# Fitting a nanobody to a helical surface

How does a binder grip a helical surface where greasy side chains lie among charged ones? That is the problem posed by this bacterial plasmid stabilization protein. Covering its leucines and valine frees water, but covering a nearby glutamate or arginine can strand a charge without a partner.

The target sequence: MIPYSFHPEAEAELVGAALFYESRMVGLGRAFATEVERTVSLIREHPDAGSPAGLPHRQMRVHRFPYSVVYRRDQESLLILAVAHQRRHPGYWRRRV

The starting nanobody: EVQLQASGGGFVQPGGSLRLSCAASGSTISKYYIGWFRQAPGKEREFVSAIAPGDGGESYYADSVKGRFTISRDNSKNTVYLQMNSLRAEDTATYYCAPLTPRTLFTDRDYWGQGTQVTVSS

Folding the sequences together gives this model.
């Protein structure tokens, strides 16, 4: 599988969203984190499967939650740029390097 | 690596209060999400509360403790606190604190160190 990493701000978004969901219902944050993991796994297996989000960036929807994983392919690796809520300003993550 | 120590537990009557401390040695904790979890005998560890990085970071609470528990952070003392009010018998558990990352957020691993016992009993 292709190696990958999270941008620090994407990591913070994942943790914050999972805590939000867990505070609303026991187990919901764990479910969110699991779906994000599944989404990242799909991206690693099929890096070109995500929707264009302004090249070189792509995004893939997280199943059952109003989030997308935004990523960029750097030749031999992936960078996860955001775990983005659908209502955030499109492209707010573009300055992340 | 950040090493955290939970303290401040004890015996208390129902309706009483306790304040738990989560103190770090070594690295500063102001840049981490810090979470409190608890585990009663024979039960899975459950989320209690968490606080986001930085001054004035957002606080999170499990539904079962909302309105009774307050998490806070004192970055000058490198410590996170959990103020527990209106304690009930079902709050009886060992309480643990840990830094939160995507890899550790809902793990059942024991690397969270020793906890502090809270016992709520008549």

All structures and changes in binding described here are computed predictions, not measurements. Residues are numbered sequentially along each chain, without an antibody scheme. Every swap is made in the binder, and each design is compared with the best so far, the baseline.

## Around the target's Leu19

What happens with p.Leu100Arg, which replaces a CDR3 leucine resting on the target's Val15 and Leu19? The design ranks far worse. Arginine finds no steady partner, the binder shifts, and its Tyr33 and Tyr60 lose contacts. A long, charged side chain probably suits this nonpolar patch poorly.

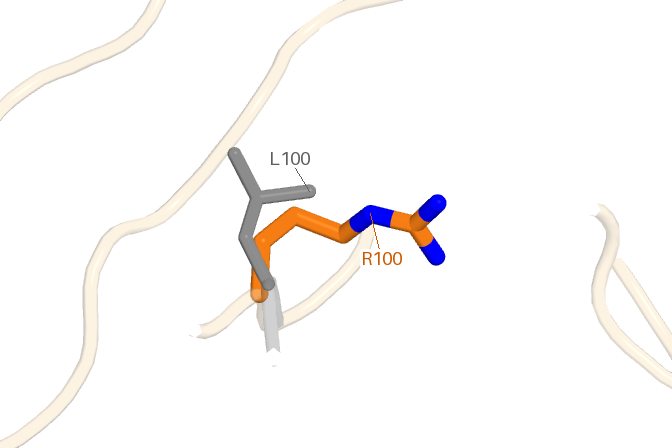
The p.Leu100Arg swap, with the old binder overlaid on the new pose; close-ups show old side chains gray, new ones orange and any target residues blue. Here and below, any dashes link polar atoms that lie close in one sampled model; the text counts only contacts that most of the models share.

Can p.Asp110Ala matter, when this CDR3 aspartate has no steady contact with the target? It ranks better and becomes the baseline. Alanine makes no steady contact either, so the contacts do not explain the gain.

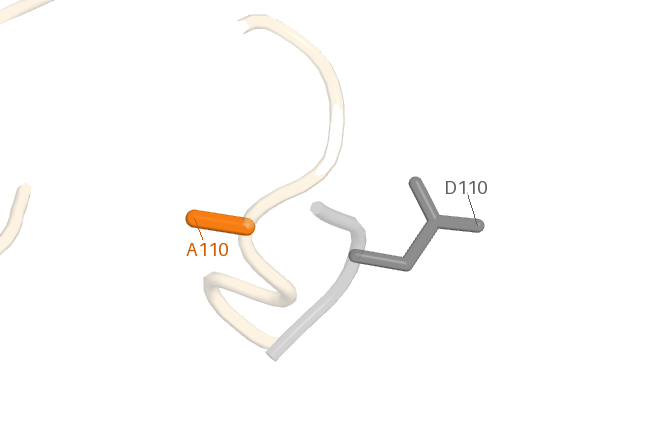
The p.Asp110Ala swap, with the old binder overlaid on the new pose.

The binder's Ala50, in CDR2, touches the target's Leu19, so what does p.Ala50Leu do? It gives a far poorer predicted binder, which cannot be placed reliably on the target. There may be room here for little more than a methyl group.

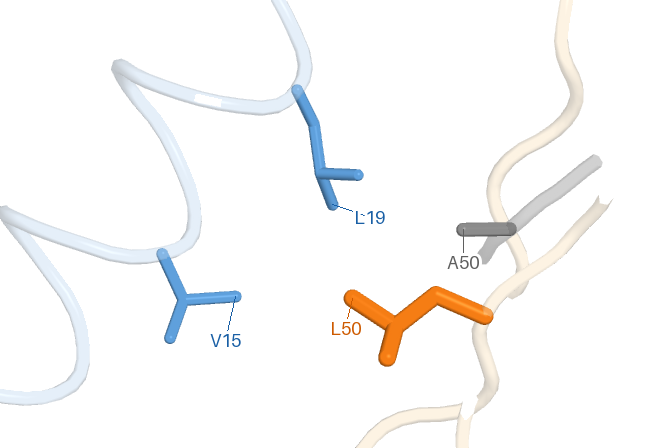
The p.Ala50Leu swap beside the target's Val15 and Leu19.

## The CDR3 loop and its partners

What of p.Pro102Trp, at a proline lying against the target's Glu11 and Leu14? The design ranks about the same, and proline stays. Tryptophan keeps those partners, reaches the target's Tyr4, Phe6 and Glu37, and makes a backbone hydrogen bond to Glu11. A wider footprint need not improve predicted binding.

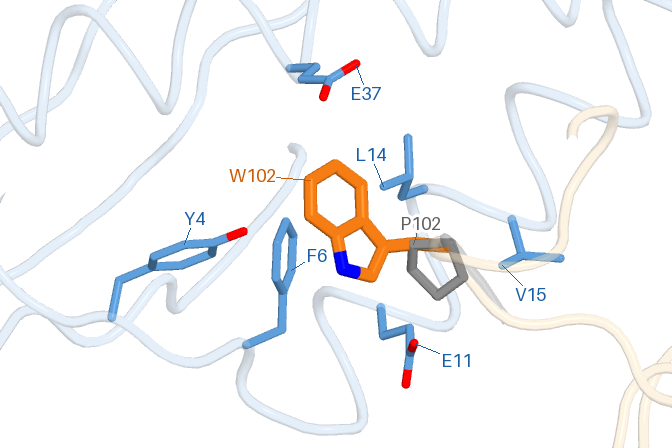
The p.Pro102Trp swap among the target's Tyr4, Phe6, Glu11, Leu14 and Glu37.

In the baseline, the binder's Leu100 touches the target's Val15 and Leu19, while its Thr101 grazes that valine and its Leu105 rests on it. How does p.Leu100Val + p.Thr101Asn + p.Leu105Tyr fare? It ranks far worse. Valine and asparagine keep their predecessors' contacts, and tyrosine turns to the target's Arg30. Looser packing around the target's Val15 is plausible, but no single swap can be blamed.

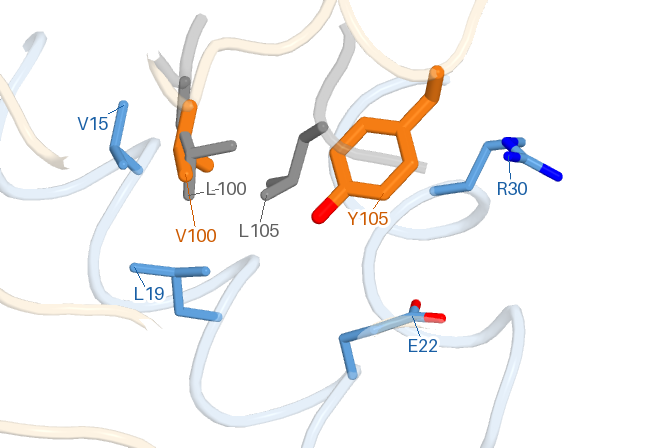
The p.Leu100Val + p.Leu105Tyr swaps near the target's Val15, Leu19, Glu22 and Arg30, with the old binder overlaid.

The binder's Tyr33, in CDR1, covers the target's Ala12, Val15, Gly16 and Leu19. In CDR3, Pro102 meets the target's Glu11 and Leu14, and Phe106 meets the target's Ala18, Glu22, Gly29 and Arg30. What follows from p.Tyr33Met + p.Pro102Val + p.Phe106Gln? This is a far poorer predicted binder, with no dependable pose. Losing both rings may remove too much packing, though the effects cannot be separated.

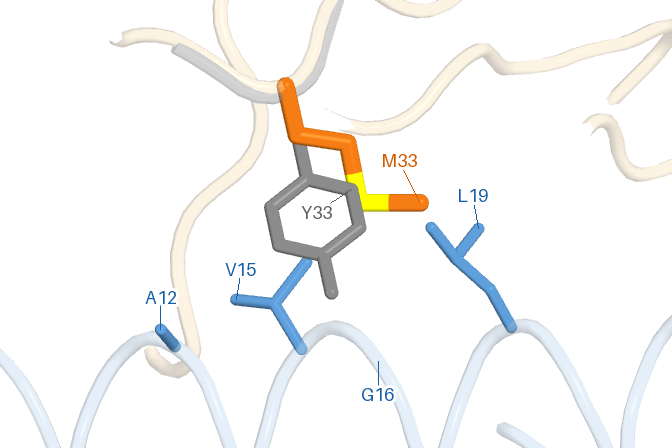
The p.Tyr33Met swap, laid onto the earlier pose, by the target's Ala12, Val15, Gly16 and Leu19.

## CDR1 against the helix

Is p.Tyr33Ile a way to cover the same stretch, from the target's Ala12 to Leu19? The design ranks far worse. Isoleucine touches only the target's Val15, and the binder's framework loses contact with the target's Phe20 and a hydrogen bond to its Ser23. Being greasy is apparently not enough.

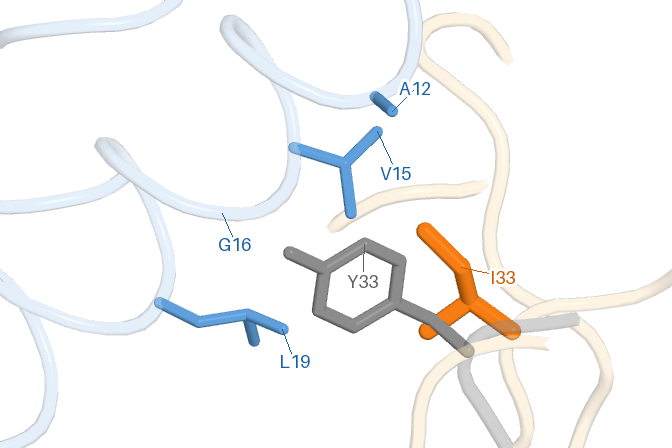
The p.Tyr33Ile swap facing the target's Ala12, Val15, Gly16 and Leu19.

What if p.Tyr33Glu sets a charge on the patch that tyrosine covers? The result is a far poorer predicted binder. Glutamate reaches the target's Val15 and Leu19 but misses Ala12 and Gly16, and probably pays to shed water there.

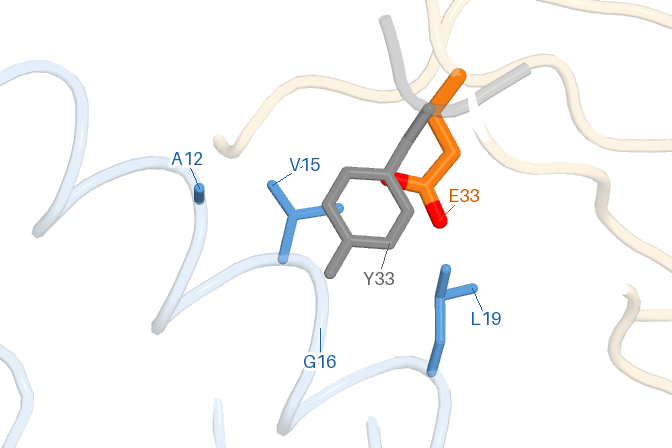
The p.Tyr33Glu swap with the target's Ala12, Val15, Gly16 and Leu19.

And p.Tyr33Phe, which takes the hydroxyl off the ring lying on that patch? It ranks better and is carried forward. Phenylalanine keeps all of tyrosine's partners. The flat ring likely fits over the target's Gly16, which has no side chain, while the hydroxyl may cost more to bury than it returns.

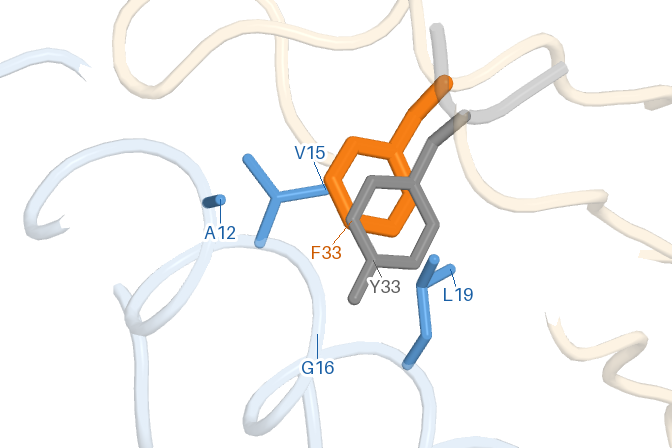
The p.Tyr33Phe swap against the target's Ala12, Val15, Gly16 and Leu19.

## The margins of the loops

Does p.Glu58Pro alter anything, at a CDR2 glutamate with no lasting target contact? The design ranks about the same and is set aside. Proline also has no steady partner, suggesting that neither charge nor flexibility matters much here.

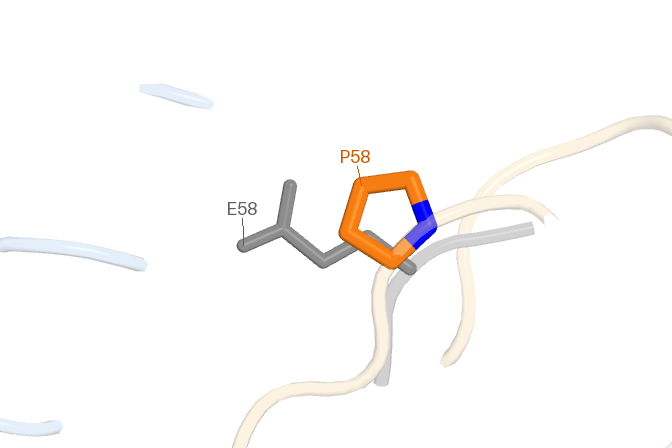
The p.Glu58Pro swap in the binder.

The binder's Thr107, in CDR3, also lacks a steady partner, so how does p.Thr107Ser compare? It ranks about level, and the baseline stands. Serine gains no contact, and the missing methyl seems unimportant.

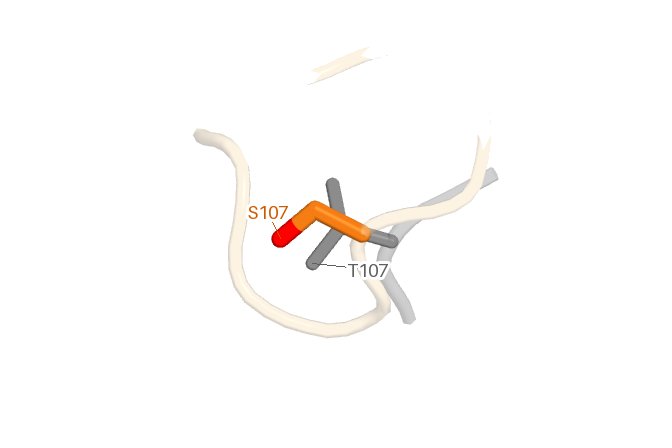
The p.Thr107Ser swap in close-up.

What about p.Ile34Val, next to the CDR1 ring but with no stable hold on the target? Predicted binding is essentially unchanged, so isoleucine remains. Valine is likewise unengaged, and the nanobody appears to tolerate the trimming.

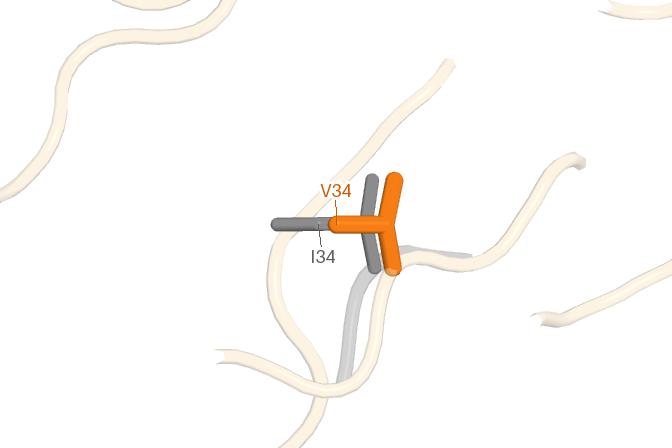
A close view of p.Ile34Val.

## Across the binding face

Of the binder's Ile29, Pro102 and Thr107, only the proline steadily touches the target, at Glu11 and Leu14. Where does p.Ile29Val + p.Pro102Arg + p.Thr107Ser land? It is a better predicted binder, and all three swaps enter the baseline. Arginine keeps proline's partners and adds the target's Phe6 and a backbone hydrogen bond to Glu11, while the binder's Leu105 gains the target's Leu19. Valine and serine make no steady contact. Arginine is a tempting explanation, but it is not tested alone, and tryptophan makes similar contacts without benefit.

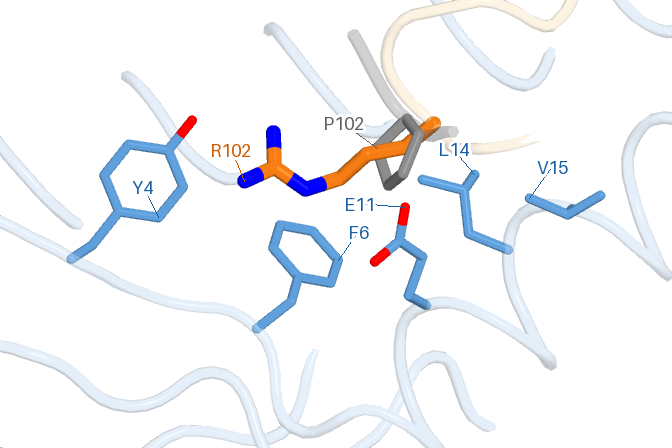
The p.Pro102Arg swap among the target's Tyr4, Phe6, Glu11, Leu14 and Val15.

How does p.Leu105Arg play out, where leucine now touches the target's Val15 and Leu19? It ranks about the same, and leucine is retained. Arginine forms a salt bridge with the target's Glu37 instead, perhaps repaying the lost packing.

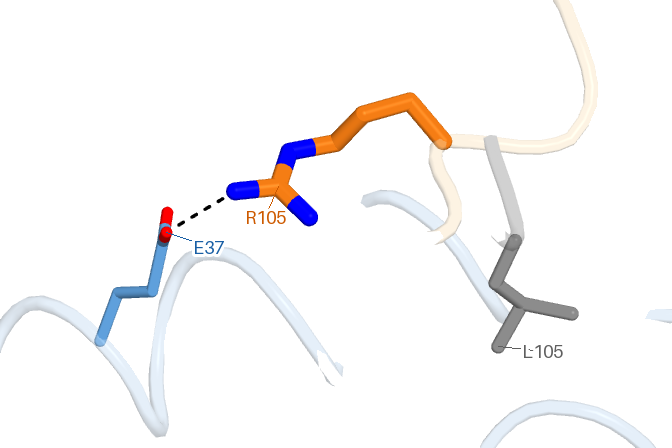
The p.Leu105Arg swap and the target's Glu37, with the old binder overlaid.

The binder's Phe33 spans the target's Ala12 to Leu19, its Arg102 meets the target's Phe6, Glu11 and Leu14, and its Leu105 meets the target's Val15 and Leu19. What comes of p.Phe33Lys + p.Arg102Gly + p.Leu105Trp? The design ranks far worse. On the target, lysine touches only Leu19 and glycine keeps only the backbone bond to Glu11, although tryptophan reaches Ala18, Leu19, Glu22 and Arg30. The lost packing may outweigh the new, but the blame cannot be divided.

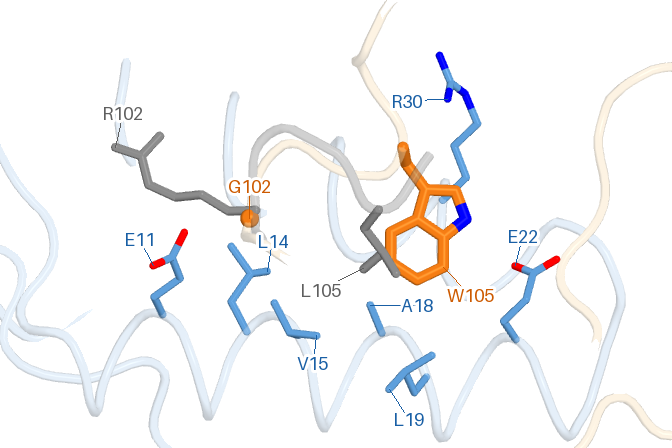
The p.Arg102Gly + p.Leu105Trp swaps near the target's Glu11, Ala18, Leu19, Glu22 and Arg30.

What does p.Phe33Lys do alone, replacing the ring over the target's Ala12, Val15, Gly16 and Leu19? It too ranks far worse. Lysine retains only Leu19, which the binder's Leu105 no longer touches. This swap suffices for a large loss, probably by trading a broad nonpolar face for a flexible, charged chain.

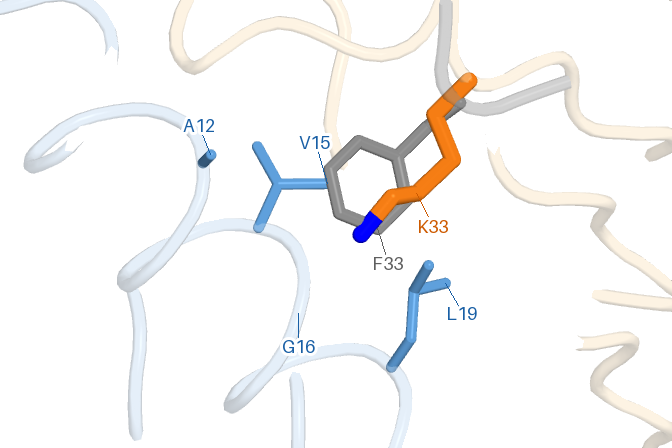
The p.Phe33Lys swap beside the target's Ala12, Val15, Gly16 and Leu19.

The binder's Ala50 touches the target's Leu19. Its Phe106 lies against the target's Ala18, Glu22, Gly29, Arg30 and Ala33, with a backbone hydrogen bond to that arginine, which the binder's Asp108 just brushes. How does p.Ala50Val + p.Phe106Ala + p.Asp108Thr compare? It is a far poorer predicted binder whose placement is uncertain. Crowding at position 50 would echo the leucine result, but losing the ring could matter as much.

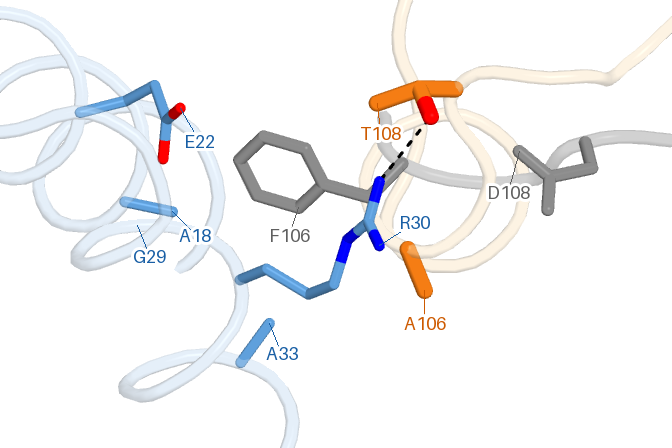
The p.Phe106Ala + p.Asp108Thr swaps by the target's Ala18, Glu22, Gly29, Arg30 and Ala33.

Will p.Thr101Ser register, where threonine skims the target's Glu11 and Val15? The ranking hardly moves, and the swap is not kept. Serine skims the same residues, so the methyl probably contributes little.

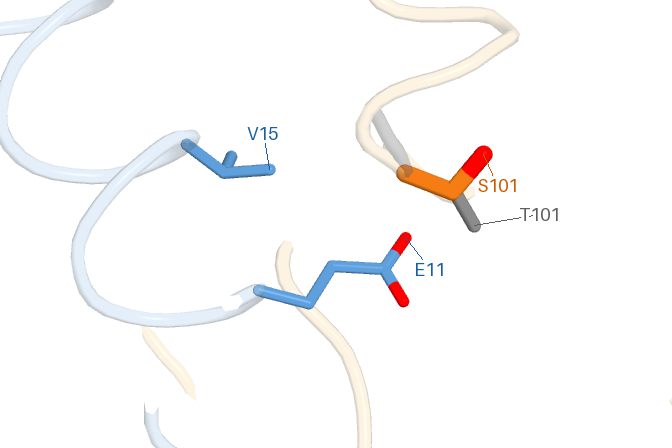
The p.Thr101Ser swap near the target's Glu11 and Val15.

Can leucine take over the ring's contacts with the target's Ala12, Val15, Gly16 and Leu19 in p.Phe33Leu? The design ranks far worse. Leucine holds only Ala12 and Val15, and the binder's Phe47, Ala50 and Tyr60 lose contacts, though Tyr60 picks up the target's Gly16. As with isoleucine, a branched chain seems unable to replace a flat ring.

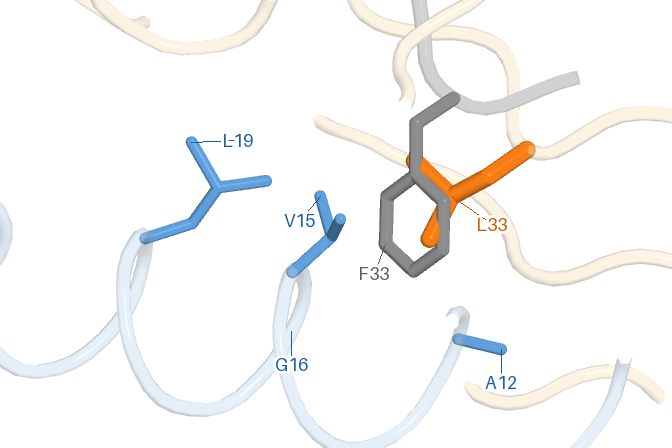
The p.Phe33Leu swap facing the target's Ala12, Val15, Gly16 and Leu19.

## The whole interface

The best design carries p.Ile29Val + p.Tyr33Phe + p.Pro102Arg + p.Thr107Ser + p.Asp110Ala. It ranks far better than the start, and its interface is predicted with confidence.

Its sequence: EVQLQASGGGFVQPGGSLRLSCAASGSTVSKYFIGWFRQAPGKEREFVSAIAPGDGGESYYADSVKGRFTISRDNSKNTVYLQMNSLRAEDTATYYCAPLTRRTLFSDRAYWGQGTQVTVSS

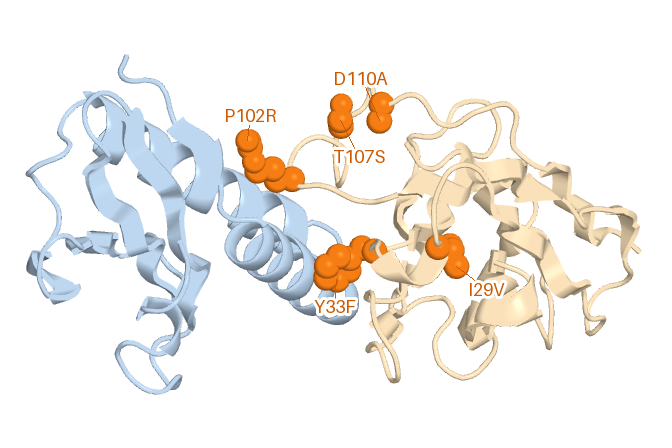
The final complex, with the target pale blue, the binder pale orange and side chains that differ from the start as orange spheres.

What, then, does this target want? The predictions favor nonpolar cover around its Leu19, supplied by the binder's Phe33, Phe47, Ala50, Tyr60, Leu100 and Leu105. They favor an aromatic ring at binder position 33, preferably phenylalanine, a small residue at 50 and leucine at 100. The binder's Phe106 extends the interface toward the target's Arg30 and looks worth keeping, though it is never changed alone.

Binder positions 102 and 105 allow more variety, including arginine near the target's glutamates, and alanine is favored over aspartate at 110 for reasons the contacts do not reveal. The predictions advise against a charged or branched aliphatic side chain at 33, added bulk at 50 and arginine at 100.